# Ranking nanobody variants against a PhoU domain-containing protein

Target, a PhoU domain-containing protein from Sphingomonadales: MDILEKQTAELCRAIADEIRQVSLLVEELAKVLVDDEEVALKHIHRLQAFDLVIQRAGESARVLDHLAAGVHTHQAIDAVCLEALQDRLRAATQLN

Starting nanobody: QVQLVETGGGLVQPGGSLRLSCAASGFIFRLSIMGWARQVPGKGLEWVSRIDGDGGTDYQDSVKGRFTISRDNAKSTVYLQMNSLKPEDTAVYYCAKFAQAAPDAIFLWGQGTQVTVSS

This is the structural model for those sequences.
Amino acid sequence: MDILEKQTAELCRAIADEIRQVSLLVEELAKVLVDDEEVALKHIHRLQAFDLVIQRAGESARVLDHLAAGVHTHQAIDAVCLEALQDRLRAATQLN
Amino acid sequence: QVQLVETGGGLVQPGGSLRLSCAASGFIFRLSIMGWARQVPGKGLEWVSRIDGDGGTDYQDSVKGRFTISRDNAKSTVYLQMNSLKPEDTAVYYCAKFAQAAPDAIFLWGQGTQVTVSS
């Protein structure tokens, strides 16, 4: 592995870690809001977006982890569970 | 760490009842679409029932009227009450977290619990 490939892998891992930290902060806020019964009862439909945000962030970080481990792009994308995210990533890589 | 742990499976005679339980951890349970899927011998995985955070429920046609899904948000637990069981209900039942943007898609599932309906 040359130096550029190693640096790219380390960057992918670092970005995945940043995404996970953002997701943890969002989750912490979501817990506070959901634990307030009055807020949860009034706004549960809006609060459900936190679950989607956390799921999208987690899946994106896992793609970067796979790329950092040397997994081929199509295989890393194939492991994505969210269909909308998977489709968007496939489109981005096939059009280039 | 995300975990989904199913209990309550077993052997029951046709017409009998079982109640499945699923303990969830590692995610915000109240915001999740939870439910059950099953692996029937010789077939693929099929969804059985779903319940959203508001308590809205949905059922596969073949189990409607016989199965009841419920949730206890305080215990982070989802249940499936299965009544009037038929041999065709024999399967491994999986607790599942469904995807928000594609609620037919299962995002996470547990280890499964065997339900066998036989004389």

The site is mostly helical. In the binder's CDR1 loop, Ile28 rests against target Glu27, Ala30 and Lys31, while Arg30 and Leu31 cover a hydrophobic patch formed by target Val34, Ile44 and Leu47. Asp54 of CDR2 also meets target Ile44. In CDR3, Lys97 and Gln100 engage target Asp51, and Phe107 lies across target Gln55, Glu59 and Cys81.

Residues are numbered sequentially along each chain, not by an antibody scheme, and all mutations are in the binder. Both the structures and the effects on binding are computed, not measured, so either may be mistaken.

## 1. What do K97N, Q100H and F107R do together?

Result: The variant ranks lower than the start, which is kept. The mutations replace Lys97's salt bridge and Gln100's hydrogen-bonding amide at target Asp51, and exchange Phe107's ring for a positive charge. No reliable pose emerges, so the new contacts are unknown and no single mutation can be blamed.

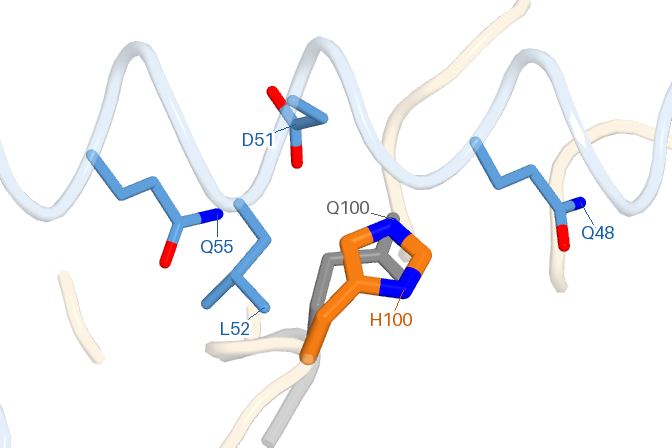
Q100H beside target Gln48, Asp51, Leu52 and Gln55, with the old side chain gray, the new one orange and target residues blue. These views use one predicted model apiece and draw its polar contacts as dashes; the text goes by what most predictions agree on, which may be fewer bonds.

## 2. How does A101D compare with the start?

Result: It ranks higher and becomes the best design so far. In CDR3, Ala101 makes no lasting contact, whereas Asp101 reaches Leu82 in a target loop. Target Gln55 also gains a backbone hydrogen bond with binder Phe98 and packing from binder Gln100. The benefit may therefore come partly from a better-seated CDR3.

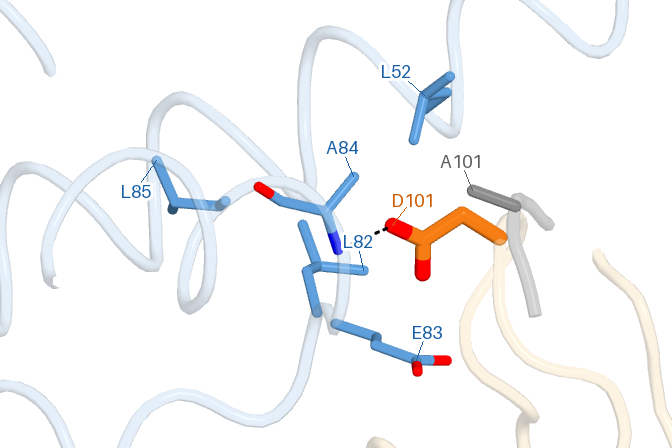
A101D near target Leu82, Glu83 and Ala84.

## 3. What happens on adding I28T, A99S and Q100N?

Result: This combination ranks far lower and is dropped. The model cannot place it with confidence. Threonine offers less hydrophobic surface where Ile28 meets the target helix, and asparagine shortens Gln100's reach toward target Asp51, while Ala99 only grazes the target. Either shortening could matter, but the effects are not separated.

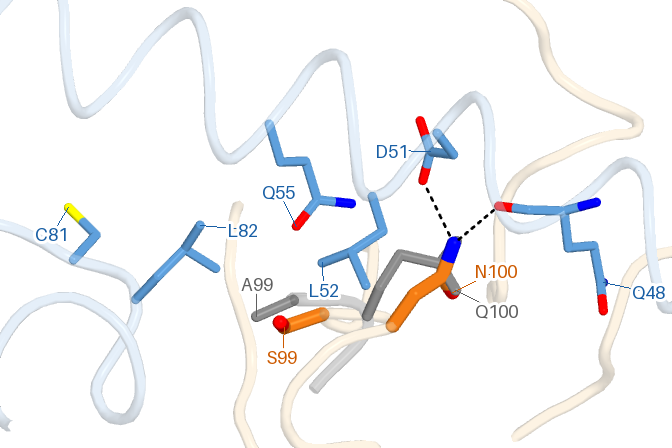
Q100N and A99S with target Asp51, Leu52, Gln55 and Cys81.

## 4. What is the effect of R30K?

Result: Lysine ranks lower, so Arg30 stays. The arginine touches target Val34 and forms a salt bridge with target Glu37. Lysine touches target Val34 and Ile44 but lacks the bridge, perhaps because it is shorter. Keeping a charge does not guarantee keeping its partner.

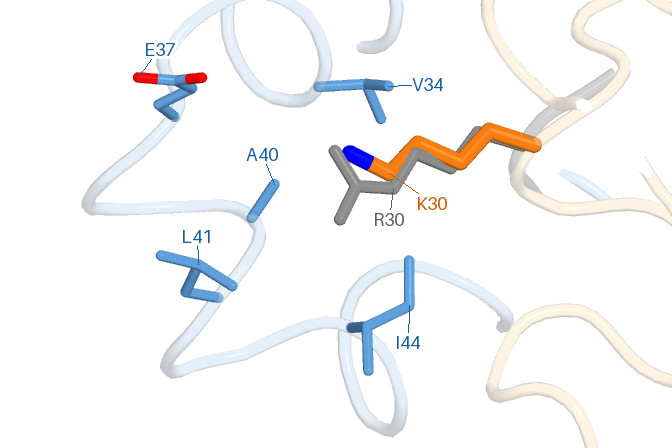
R30K among target Val34, Glu37 and Ile44.

## 5. How do G53V, Q100R and A105S fare?

Result: The variant ranks higher, and all three mutations carry forward. In CDR2, Val53 packs against target Ile44 and Gln48, which glycine scarcely reaches. Arg100 forms a salt bridge with target Asp51 and a hydrogen bond with target Gln48. Ser105, like alanine, only brushes target Cys81. This variant alone cannot assign the credit.

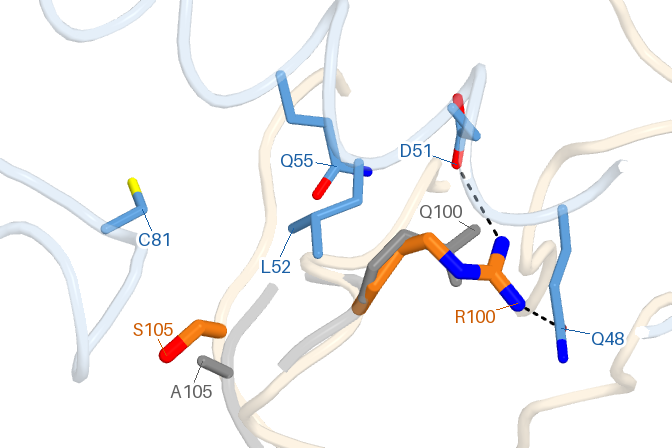
Q100R and A105S with target Gln48, Asp51, Leu52 and Cys81.

## 6. What follows from R100Q?

Result: Restoring glutamine ranks higher, giving a new best design so far. Gln100 trades the salt bridge to target Asp51 for a hydrogen bond, keeps the bond to target Gln48, and adds packing against target Asp51 and Gln55. Hydrogen bonds also appear from binder Asp52 to target Gln48 and from binder Asp54 to target His45. A neutral residue here may let the loops settle better.

This design differs from variant 2 only by G53V and A105S, so that pair is beneficial. The contacts suggest Val53 is the likelier contributor.

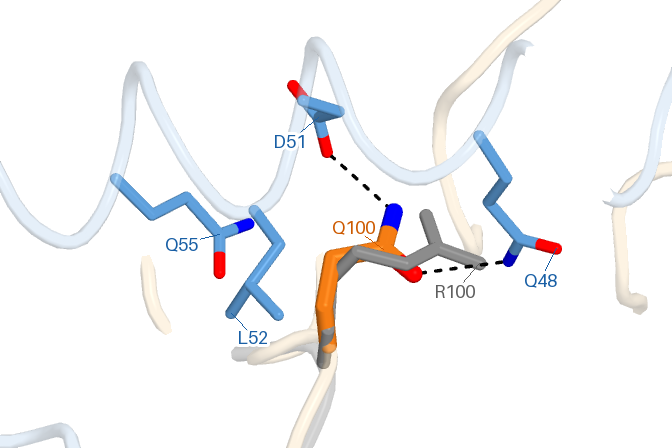
R100Q beside target Gln48, Asp51, Leu52 and Gln55.

## 7. Where does I28L rank?

Result: It ranks about level with the best design so far, and Ile28 is retained. Leucine still meets target Glu27 and Lys31 but loses target Ala30. A hydrophobic side chain of similar size seems sufficient.

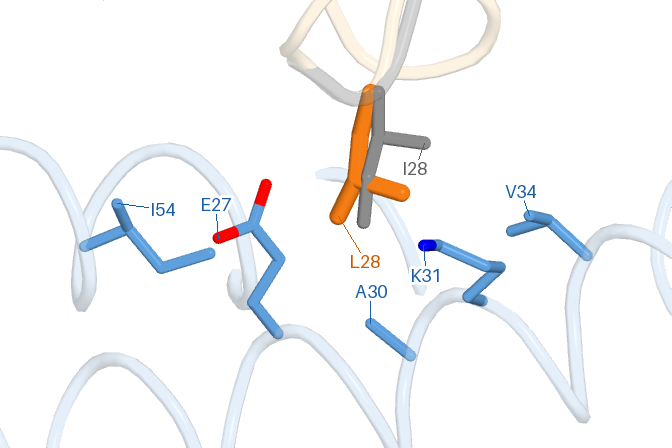
I28L against target Glu27, Ala30 and Lys31.

## 8. What does Q100F do?

Result: The ranking is essentially unchanged, and Gln100 stays. Phenylalanine gives up the hydrogen bonds to target Gln48 and Asp51, but keeps packing against target Gln48 and Leu52 and the backbone bond with target Gln55. Binder Asp101 gains contact with target Glu83, including a hydrogen bond to its backbone. Packing and these gains may offset the lost bonds.

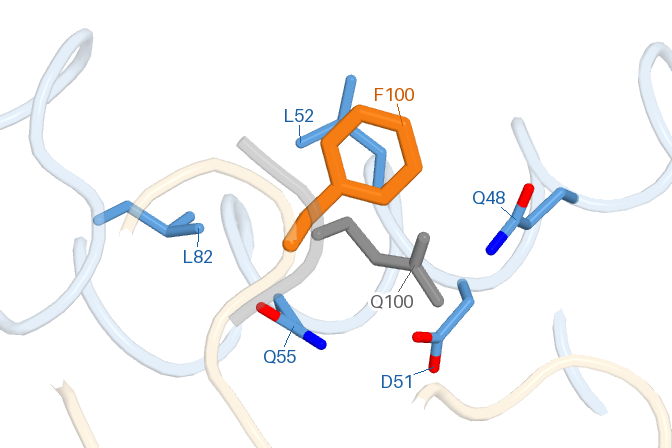
Q100F with target Gln48, Asp51, Leu52 and Gln55.

## 9. How do I28W, S105V and I106M compare?

Result: They rank far lower and are not kept. No dependable pose is obtained. Ser105 and Ile106 only skim target Cys81, whereas Ile28 sits against the target helix. Tryptophan may be too bulky there, although the two CDR3 mutations could also contribute.

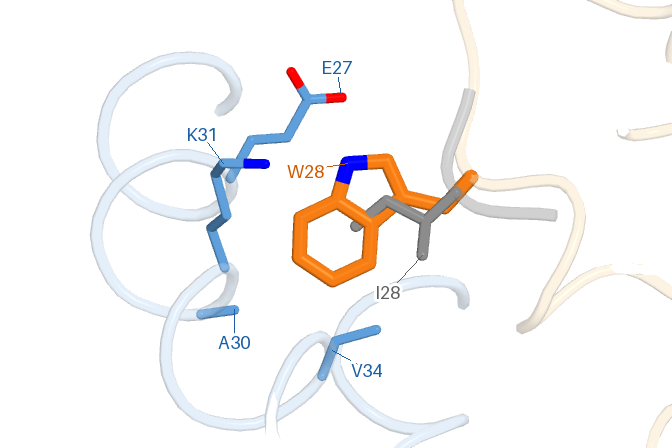
I28W near target Glu27, Ala30, Lys31 and Val34.

## 10. What comes of L31F, D52A and D101T?

Result: The variant ranks far lower, leaving the best design so far in place. Its placement is uncertain, but each mutation alters a contact: Leu31 with target Val34 and Leu47, Asp52 with target Gln48, and Asp101 with target Leu82. Alanine cannot supply Asp52's side-chain hydrogen bond, though its share of the loss is unknown.

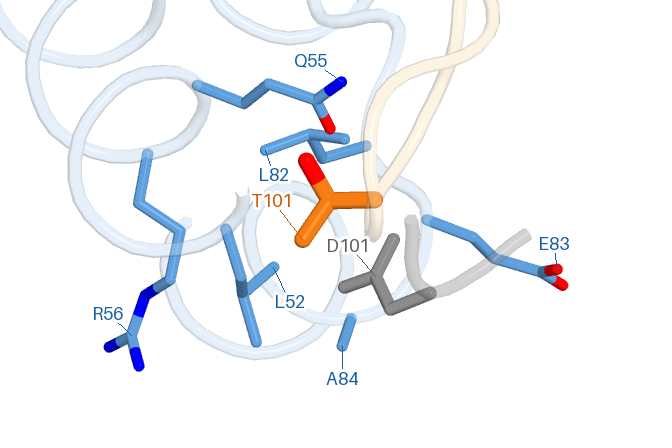
D101T, overlaid on the earlier design's pose, near target Leu82, Glu83 and Ala84.

## 11. How do R30W, L31D and Q100L rank?

Result: These also rank far lower and are discarded. Without a trustworthy pose, only the old contacts offer clues. L31D puts a charge where leucine covers hydrophobic target Val34 and Leu47, which is plausibly costly. R30W adds a bulky ring next door, and Q100L removes the amide facing target Asp51.

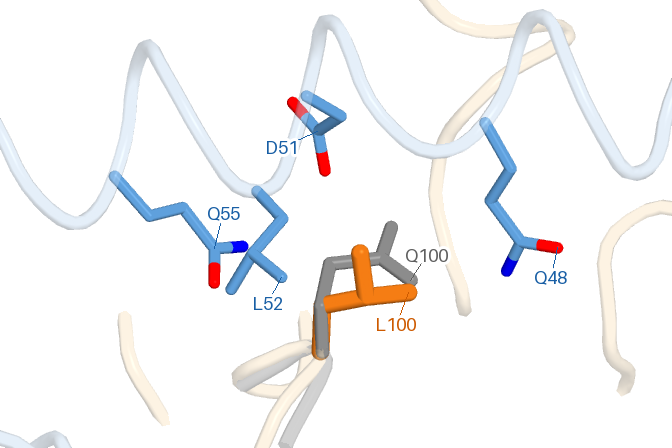
Q100L, overlaid on the earlier design's pose, beside target Gln48, Asp51, Leu52 and Gln55.

## 12. What is the effect of F107E?

Result: Glutamate ranks far lower, so Phe107 stays. The ring spans target Gln55, Glu59, Cys81 and Leu82. Of these, glutamate holds only Gln55, adding a hydrogen bond, and its negative charge lies near target Asp51. Binder Phe98 loses its backbone bond, and binder Gln100 shifts its contacts. Lost packing and charge repulsion probably combine.

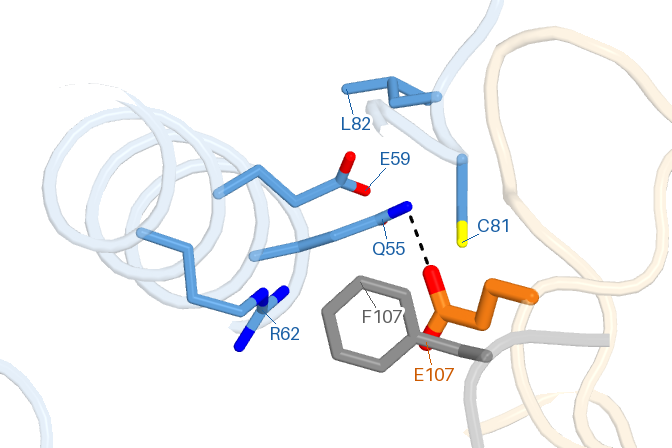
F107E among target Gln55, Glu59, Cys81 and Leu82.

## 13. What is the effect of F107T?

Result: This variant ranks lower, and Phe107 again stays. Threonine reaches only target Gln55. Binder Phe98 loses its backbone bond, and binder Gln100 loses its bond to target Gln48 and its packing against target Asp51. Since a neutral replacement also suffers, the ring's surface seems to matter, with charge a likely cause of glutamate's larger fall.

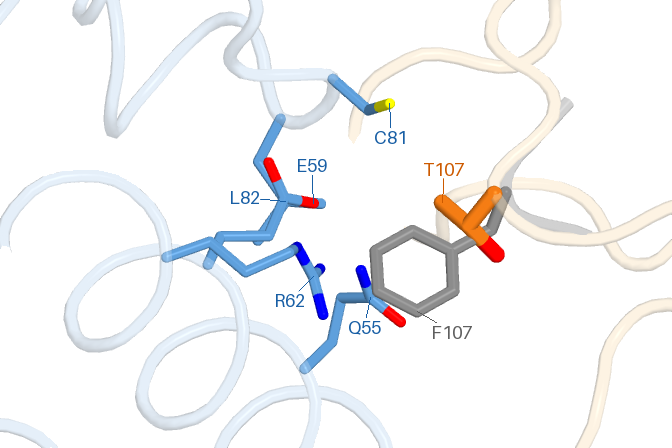
F107T among target Gln55, Glu59, Cys81 and Leu82.

## 14. How does F27L fare?

Result: It ranks about the same and is not carried forward. Binder Phe27 only grazes target Glu27, and leucine makes no stable contact. Binder Ile28 loses touch with target Ala30, a contact that also seems dispensable in variant 7.

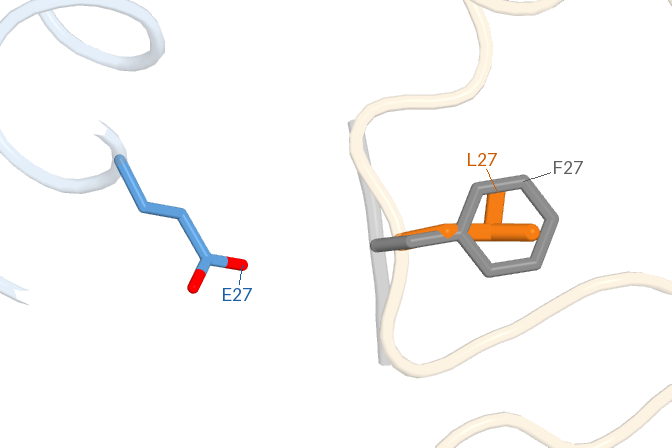
Binder mutation F27L beside target Glu27.

## 15. What do V53L, A99P and Q100N do together?

Result: The trio ranks far lower and is set aside. Leu53 keeps target Gln48 but loses target Ile44, and Pro99 merely brushes target Leu82. Asn100 bonds to target Gln48 but lets go of target Asp51, Leu52 and Gln55. Binder Asp52, Phe98 and Asp101 lose contacts too. Proline's rigid backbone may reshape CDR3, but no mutation is isolated.

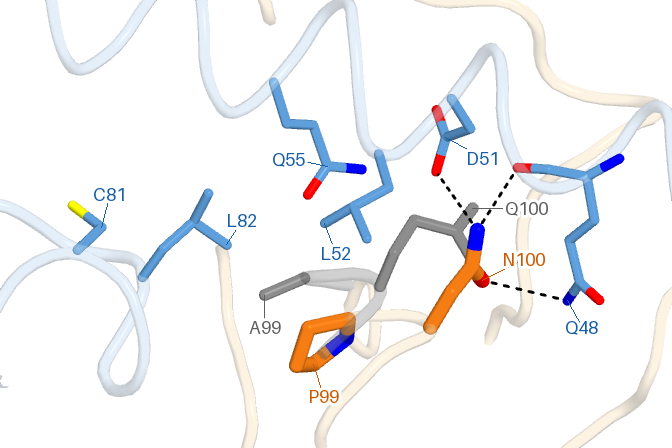
Q100N and A99P with target Gln48, Asp51, Gln55 and Leu82.

## 16. Where does Q100Y rank?

Result: Tyrosine roughly ties with glutamine, which is kept. Like phenylalanine, it loses glutamine's side-chain hydrogen bonds while still lying against target Gln48 and Leu52 and keeping the backbone bond with target Gln55. Binder Asp101 again engages target Glu83, and binder Ala99 settles against target Cys81, possibly compensating.

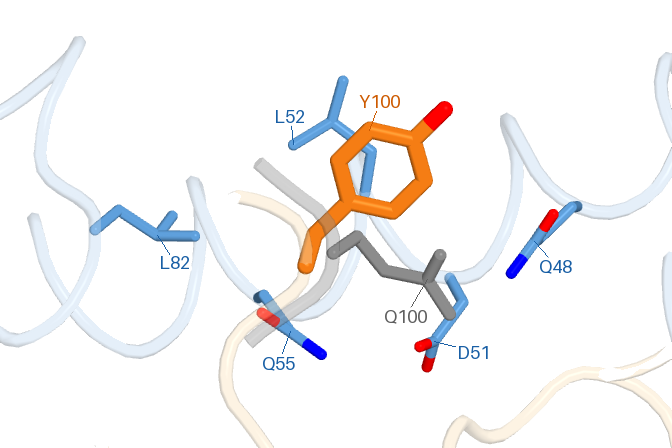
Q100Y with target Gln48, Asp51, Leu52 and Gln55.

## What does this target want from a binder?

The best design overall is variant 6, carrying G53V, A101D and A105S. It ranks far higher than the start, and its interface is predicted with moderate confidence.

Final sequence: QVQLVETGGGLVQPGGSLRLSCAASGFIFRLSIMGWARQVPGKGLEWVSRIDVDGGTDYQDSVKGRFTISRDNAKSTVYLQMNSLKPEDTAVYYCAKFAQDAPDSIFLWGQGTQVTVSS

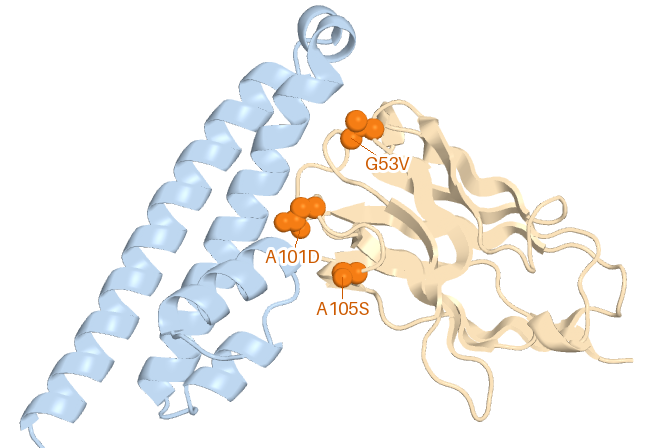
The whole final complex, with the target pale blue, the binder pale orange and side chains that differ from the start as orange spheres.

In CDR3, the predictions favor an aromatic ring at 107 to cover target Gln55, Glu59, Cys81 and Leu82, and aspartate over alanine at 101. Binder position 100 suits a neutral side chain that reaches target Gln48 and Leu52: glutamine, phenylalanine and tyrosine rank alike, and arginine ranks below glutamine. Lys97 pairs with target Asp51, though it is never changed alone.

In CDR1, they favor isoleucine or leucine at 28 and arginine over lysine at 30, although the final Arg30 rests on target Val34 and Ile44 without its earlier salt bridge. Hydrophobic Leu31 and Val53 appear to suit the patch around those target residues, with binder Asp52 and Asp54 supplying hydrogen bonds nearby. None of these four is tested singly.

The clearest things to avoid are an acidic or small polar residue at binder position 107. Combined mutations also suggest caution with a very bulky or polar residue at 28, a charge at 31, proline at 99 and asparagine at 100.